The surface covered by the binder was a largely helical face of the target, a polymerase beta nucleotidyltransferase domain-containing protein from Bacillota. It combined exposed methionine, leucine and tyrosine side chains with lysines, arginines and glutamates. A 66-residue minibinder lay against it through several strands and a helix. All structures and binding effects described here were computed, and none was tested by experiment.

Target sequence: MSLEISHFDKEIIKNLLLQRVSPYLIIVFGSYAKGNAGVYSDVDIAFLSDEEHGDYFVFMTAQELAGLLGREVDLVDLKKASTVFQAQVVGKGTVVHSTDEKKRMLFCLTVLKKYAKLNEERRCILEKLAERGSIYG

Starting binder sequence: QPTITIVIEFDNDDDVDVELRLTRDGDGITVTVSITGDDDDDDIDIDFPVEDLFLLQMLLRTVLRR

In silico complex, binder last:
């Protein structure tokens, strides 16, 4: 059976991230969100904040979380991620903290809109290639 | 050809009201999401084929409080 993040671990994540990055949204994704987590699985965490944070600061925050949780941590500033990555996190992840539902909905709907447009463009290209059988035909 | 419009409203306790307007648009569905908060209203139009279950799931997860 897969492991889930315990209530105590969720509180550790919430408390530290509130102190370090002032998030309005925290999402756990990856193996823990999919139900595939094992004892040694990384904890994949995404956050959204109105504040700007440098990559080194985010990395050091992840290392601090890893020390507290006893597991490797990947910490992602979701605002800086690609649209495809954002859609995977929003669509498949688990929200563990949300303080501003309007901001959450607007961000997620904007990601959905961008992702839908990206998929439509990719599908159109793939259909044209399939119709021709080859680009050089 | 006739456009079919379905409006679904969600009341929630966070003073954020959500209305979904679904309009048939040929082979696809245009979803307009209207978000009404304390200060302002926002409308987001999203076009996607109704068969795209990931996009539909993502929409529902976003507008339902969970």
């Amino acid at each position: 059976m897969s492991l889930e993040i315990s209530h105590f671990d969720k509180e550790i994540i919430k408390n530290l991230l509130l102190q370090r990055v002032s998030p309005y949204l925290i999402i756990v994704f990856g193996s823990y969100a999919k139900g595939n987590a094992g004892v040694y699985s990384d904890v994949d965490i995404a956050f959204l904040s109105d504040e700007e944070h440098g990559d080194y600061f985010v990395f050091m925050t992840a290392q601090e979380l890893a020390g507290l949780l006893g597991r490797e941590v990947d910490l992602v500033d979701l605002k800086k991620a690609s649209t495809v990555f954002q859609a995977q996190v929003v669509g498949k992840g688990t929200v563990v903290h949300s303080t501003d539902e309007k901001k959450r909905m607007l961000f997620c709907l904007t990601v959905l809109k961008k992702y839908a447009k990206l998929n439509e463009e990719r599908r159109c290209i793939l259909e044209k290639l399939a119709e021709r059988g080859s680009i050089y035909g | 050809q006739p456009t079919i419009t379905i409006v679904i409203e969600f009341d929630n306790d966070d003073d954020v009201d959500v209305e979904l307007r679904l309009t048939r648009d040929g082979d696809g569905i245009t979803v307009t999401v209207s978000i009404t908060g304390d200060d302002d209203d926002d409308d987001i139009d999203i076009d996607f084929p109704v068969e795209d279950l990931f996009l539909l799931q993502m929409l529902l997860r976003t507008v339902l409080r969970r």

Each step was made on, and compared with, the best design so far, called the baseline. Residues numbered above 66 belong to the target.

The first step was Leu55Phe, in the binder helix, where leucine rested against target Leu112, Tyr115 and Ala116. Predicted affinity was lower, and the swap was dropped. Phenylalanine kept these partners and reached Asn119, while the neighboring binder Phe54 lost touch with Gly91. The larger ring may have disturbed the seating of the helix.

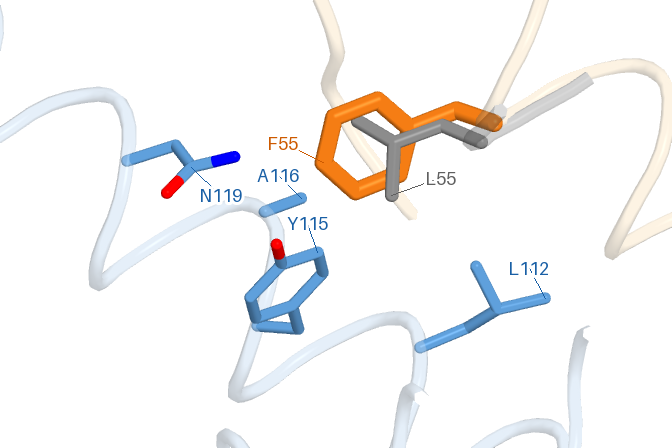
Leu55Phe, with the old side chain in gray, the new one in orange, and target Leu112, Tyr115, Ala116 and Asn119 in blue. Here and below, any dashes link polar atoms that lie close in one sampled model; a bond that most other predictions lack is treated as absent in the text.

Step 2, Met58Trp, replaced a helix residue that lay against target Val90, Gly91, Val111 and Leu112. The predicted effect was neutral, so methionine stayed. Tryptophan hydrogen-bonded to the backbone of Ala87 and reached Cys108, but binder Phe54 parted from Gly91 and Lys92. The site appeared to accommodate a large ring, with gains and losses roughly canceling.

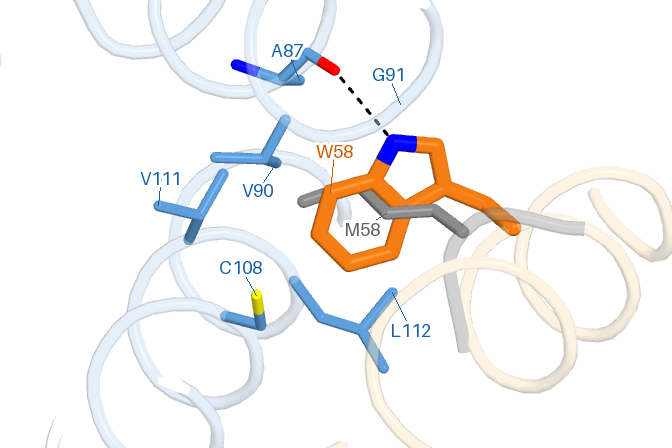
Met58Trp among target Ala87, Val90, Gly91, Cys108, Val111 and Leu112.

In step 3, Gly28Arg added a side chain to the binder's third strand, at a position with no consistent target contact. The variant was expected to be a stronger binder and became the baseline. Arginine formed a salt bridge with target Glu120, an attraction that probably outweighed its proximity to the positively charged Arg123.

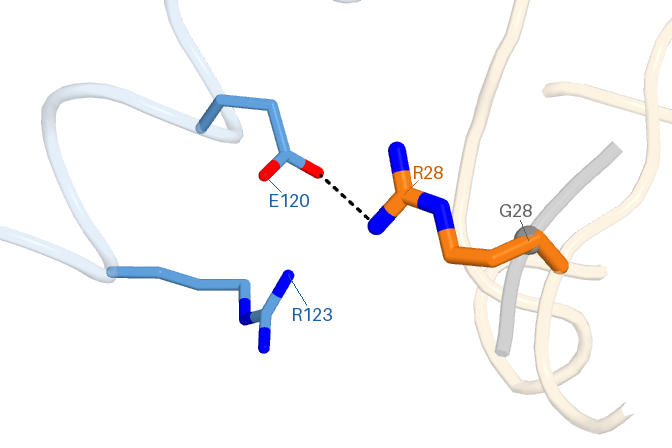
Gly28Arg with target Glu120 and Arg123.

Step 4 combined Pro49Arg, Leu59Trp and Arg65Ser. Pro49, in the fourth strand, grazed target Glu120 and Arg123; Leu59, in the helix, rested on Leu112; and Arg65, in a loop, brushed Glu101 and Arg104. Predicted affinity was far lower, and all three swaps were discarded. The complex could not be modeled reliably, leaving no new contacts to interpret, and this step alone could not identify the responsible swap.

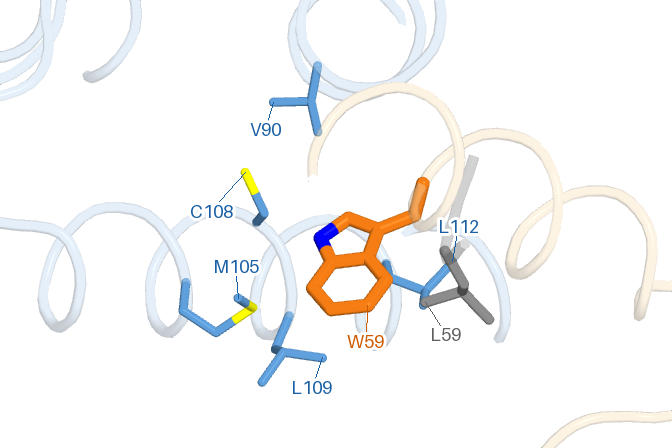
Leu59Trp with target Val90, Met105, Cys108, Leu109 and Leu112.

Step 5, Arg65Asn, changed only the loop arginine that lightly touched target Glu101 and Arg104. Predicted affinity was essentially unchanged, and the baseline stood. Asparagine made only glancing contact with Arg104, suggesting that this peripheral position contributed little with either side chain.

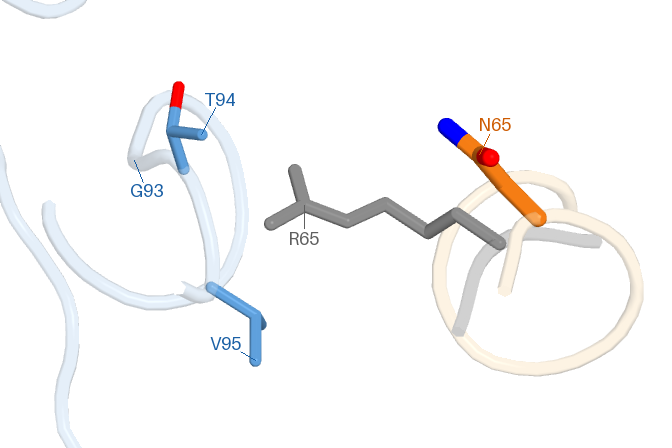
Arg65Asn with target Gly93, Thr94 and Val95.

Step 6 was Thr62Glu, in the helix. Threonine lay against target Leu109, and its backbone hydrogen-bonded to Arg104. The predicted effect was negative, and the swap was not kept. Glutamate preserved the backbone bond, added a salt bridge to Arg104 and touched Cys108 in place of Leu109. Nearby, binder Met58 lost Gly91, and Arg61 lost its hydrogen bond to the Gly93 backbone. The salt bridge probably did not repay the cost of placing a charge against a mostly nonpolar patch.

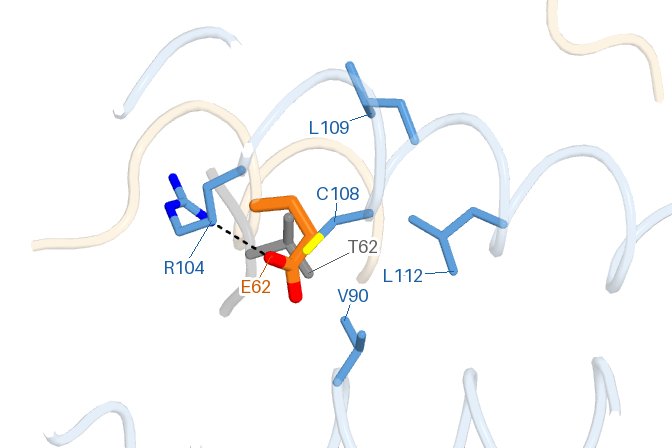
Thr62Glu with target Val90, Arg104, Cys108, Leu109 and Leu112.

In step 7, Leu59Gln put an amide where the helix leucine met target Leu112. This design was expected to be a weaker binder and was set aside. Glutamine hydrogen-bonded to the Ala87 backbone and touched Leu112 and Tyr115, but the binder shifted on the target. In its strands, Ile35 lost Lys102 and Met105, and Asp42 lost Leu106, although other contacts formed. A nonpolar residue at position 59 may have helped hold the original alignment.

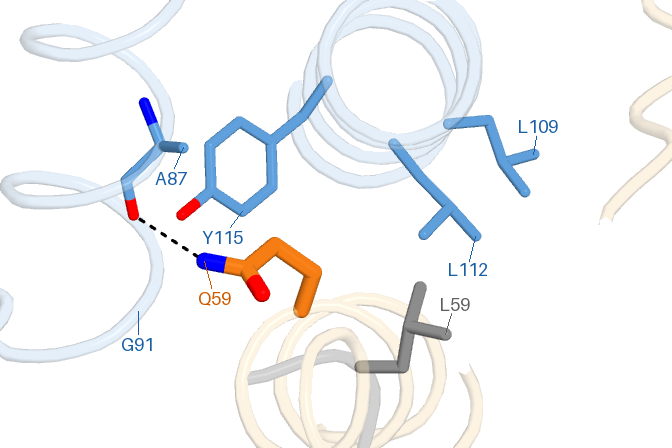
Leu59Gln with target Ala87, Gly91, Leu109, Leu112 and Tyr115.

Step 8, Thr62Val, returned to the threonine that contacted target Leu109 and, through its backbone, Arg104. Predicted affinity was higher, and Val62 joined Arg28 in the baseline. Valine retained both interactions and added packing against Cys108. It has nearly the shape of threonine, with a methyl group in place of the hydroxyl. Together with the glutamate result, this suggested that the patch suited a compact, nonpolar side chain.

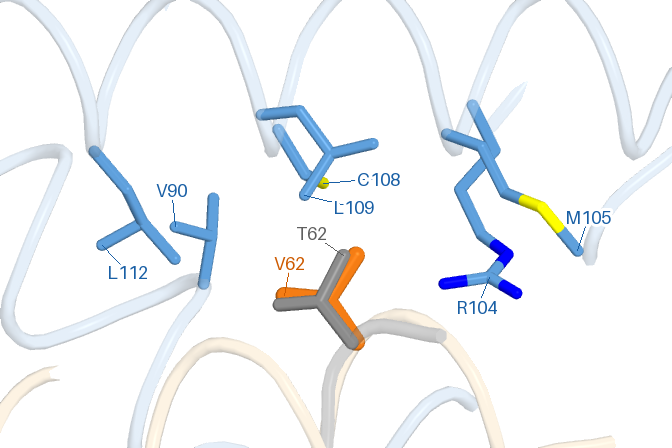
Thr62Val with target Arg104, Met105, Cys108 and Leu109.

Step 9 brought together Gly37Gln, Asp40Glu and Leu59Ile. Gly37, in the third strand, scarcely reached target Lys102, while Asp40, in the fourth, held that lysine by a salt bridge and a backbone hydrogen bond. Leu59 still lay on Leu112. The predicted effect was positive, and all three swaps were carried forward. Gln37 settled against Lys102, Glu40 kept the backbone bond without the salt bridge, and Ile59 contacted Leu109 instead of Leu112. Better packing around the lysine or beneath the binder helix could have been responsible, but no swap was tested separately.

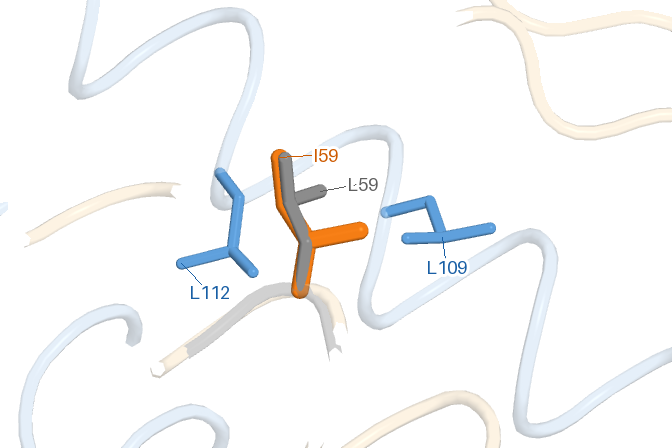
Leu59Ile with target Leu109 and Leu112.

Step 10 made three strand swaps: Thr30Asn, Ile44Val and Pro49Arg. Thr30 had no persistent partner, Ile44 lay against target Leu109 and Lys113, and Pro49 now rested on Glu120. The variant was expected to be a much weaker binder, and the baseline was retained. Asn30 remained unengaged, Val44 met Leu106 instead, and Arg49 only skimmed Glu120. Despite some new contacts elsewhere, binder Arg28 lost its salt bridge to Glu120, and Glu40 its backbone bond to Lys102. These losses at opposite ends of the interface may have mattered, and Pro49Arg, shared with step 4, was a possible cause.

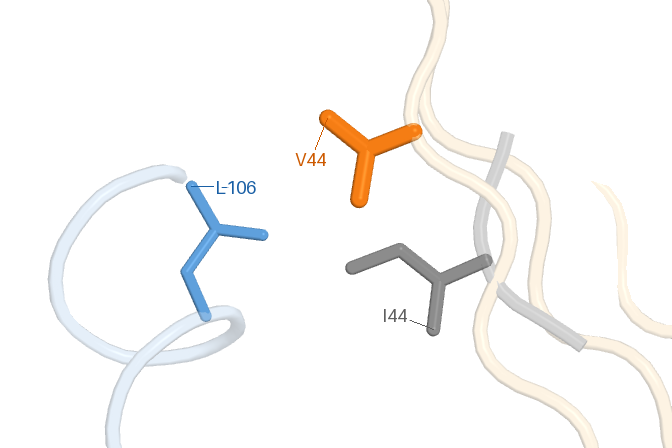
Ile44Val near target Leu106, with the old binder superimposed on the new pose.

In step 11, Phe54Glu replaced a helix ring that leaned on target Tyr115. Predicted affinity stayed about level, and phenylalanine was kept. Glutamate formed a salt bridge with Lys92, while binder Asp52 lost its own with Arg123. The position seemed able to trade aromatic packing for charge pairing at little net cost.

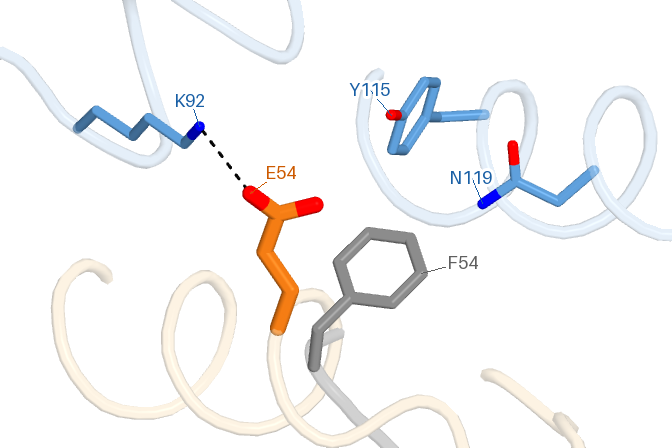
Phe54Glu with target Lys92, Tyr115 and Asn119.

Step 12 was Pro49Arg alone, removing the proline that rested on target Glu120. The predicted effect was strongly negative, and the swap was rejected. Arginine found no stable target contact. This swap could therefore have accounted for steps 4 and 10, although that did not show its companions to be harmless. The lost contact hardly explained so large an effect. Proline may have constrained the backbone leading toward the helix, or arginine may have been unfavorable near target Arg123.

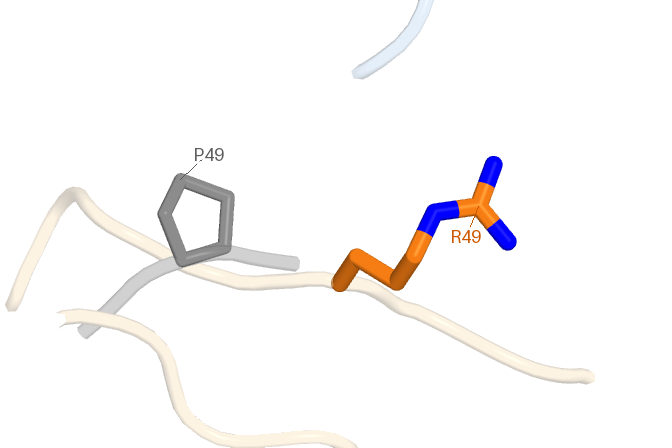
Pro49Arg, with the old binder superimposed on the new pose and no target residue near enough to be drawn.

Step 13, Asp42Glu, lengthened a fourth-strand residue that touched target Leu106 and formed a salt bridge with Lys102. There was no appreciable change in predicted affinity, and aspartate stayed. Glutamate lay against both residues, but the salt bridge disappeared, as did the backbone bond from binder Glu40 to Lys102. These polar links were apparently dispensable, perhaps because water competes well for an exposed lysine.

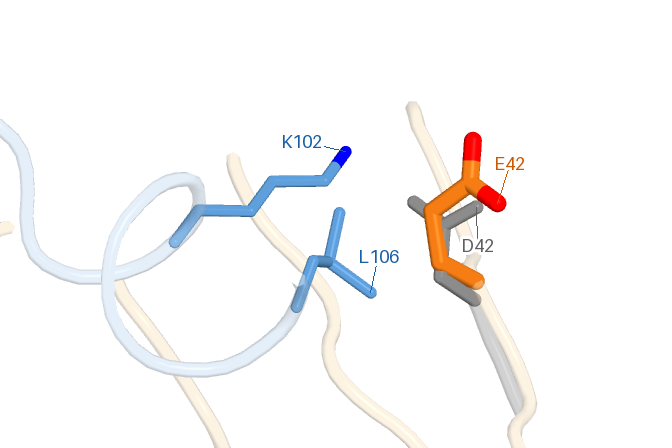
Asp42Glu with target Lys102 and Leu106.

Step 14 applied Ile44Val by itself, shortening the strand residue that met target Leu109 and Lys113. The variant was expected to bind about as well as the baseline and was not adopted. Valine kept Leu109 and gave up Lys113, so the extra methyl group seemed to matter little. This swap alone was thus unlikely to explain step 10.

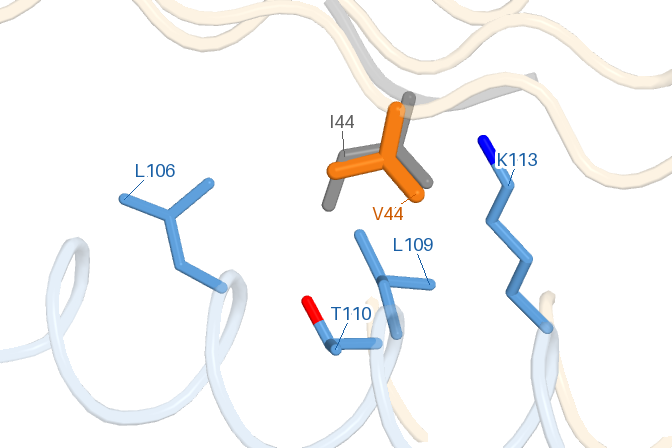
Ile44Val with target Leu106, Leu109, Thr110 and Lys113.

In step 15, Ile35Leu altered the branching of a third-strand side chain lying against target Lys102, Met105 and Leu106. The predicted effect was negligible, and isoleucine remained. Leucine covered the same residues, suggesting that nonpolar bulk mattered more here than exact shape.

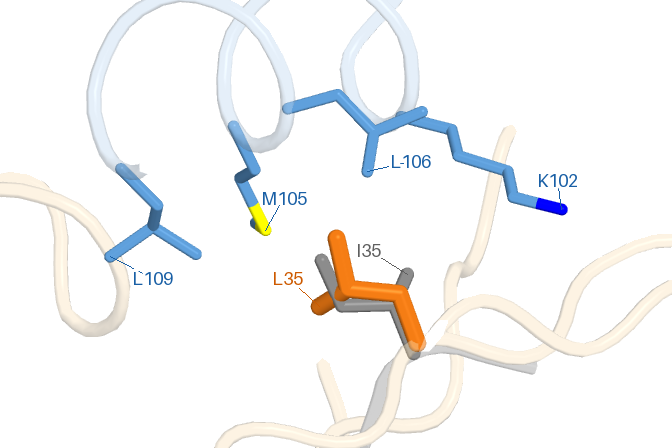
Ile35Leu with target Lys102, Met105, Leu106 and Leu109.

Step 16 combined Asn12Asp, Ile35Leu and Asp42Glu. Asn12, in the first strand, just reached target Met105, while Ile35 and Asp42 both contacted Lys102 and Leu106, with Ile35 also on Met105. Predicted affinity was about the same, and the baseline held. Asp12 had no lasting contact, Leu35 kept Met105 and Leu106 but lost Lys102, and Glu42 again packed without a salt bridge. The result agreed with the tolerance seen for the two conservative swaps individually.

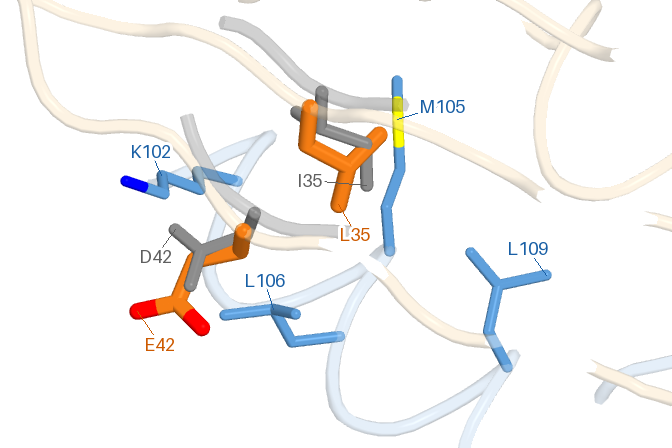
Ile35Leu and Asp42Glu with target Lys102, Met105, Leu106 and Leu109.

The best design overall was the baseline established in step 9, carrying Gly28Arg, Gly37Gln, Asp40Glu, Leu59Ile and Thr62Val. Its interface was modeled with confidence, and it was expected to be a far stronger binder than the starting design.

Final binder sequence: QPTITIVIEFDNDDDVDVELRLTRDGDRITVTVSITQDDEDDDIDIDFPVEDLFLLQMILRVVLRR

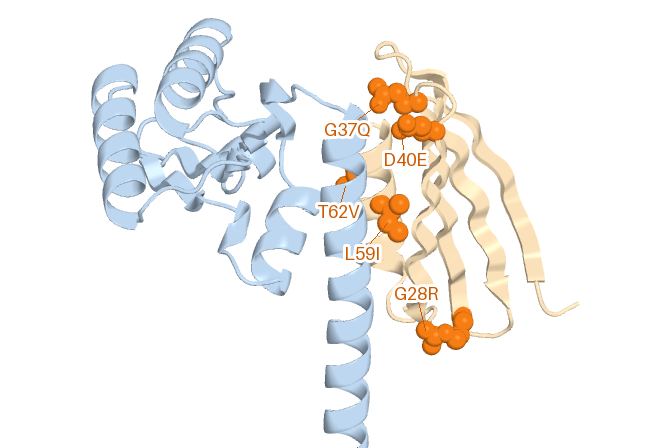
The final complex, with the target in pale blue, the binder in pale orange and the side chains that differ from the start as orange spheres.

Overall, the predictions favored a binder that covered target Met105, Leu106, Cys108, Leu109 and Leu112 with nonpolar side chains and paired charges at the rim. In the binder helix, this meant a compact valine at 62, an aliphatic residue at 59 and leucine rather than phenylalanine at 55, whereas 58 tolerated tryptophan and 54 glutamate. In the strands, aliphatic residues at 35 and 44 extended the cover and allowed conservative variation. At the edges, the predictions favored arginine at 28 opposite target Glu120 and proline at 49, with Gln37, Glu40 and an acidic residue at 42 around Lys102, although Gln37 and Glu40 were supported only jointly with Ile59. They argued against glutamate at 62, glutamine at 59 and, most strongly, arginine at 49. At positions 59 and 62, even a new hydrogen bond or salt bridge came with lower predicted affinity when it brought a more polar side chain onto the nonpolar center of the site.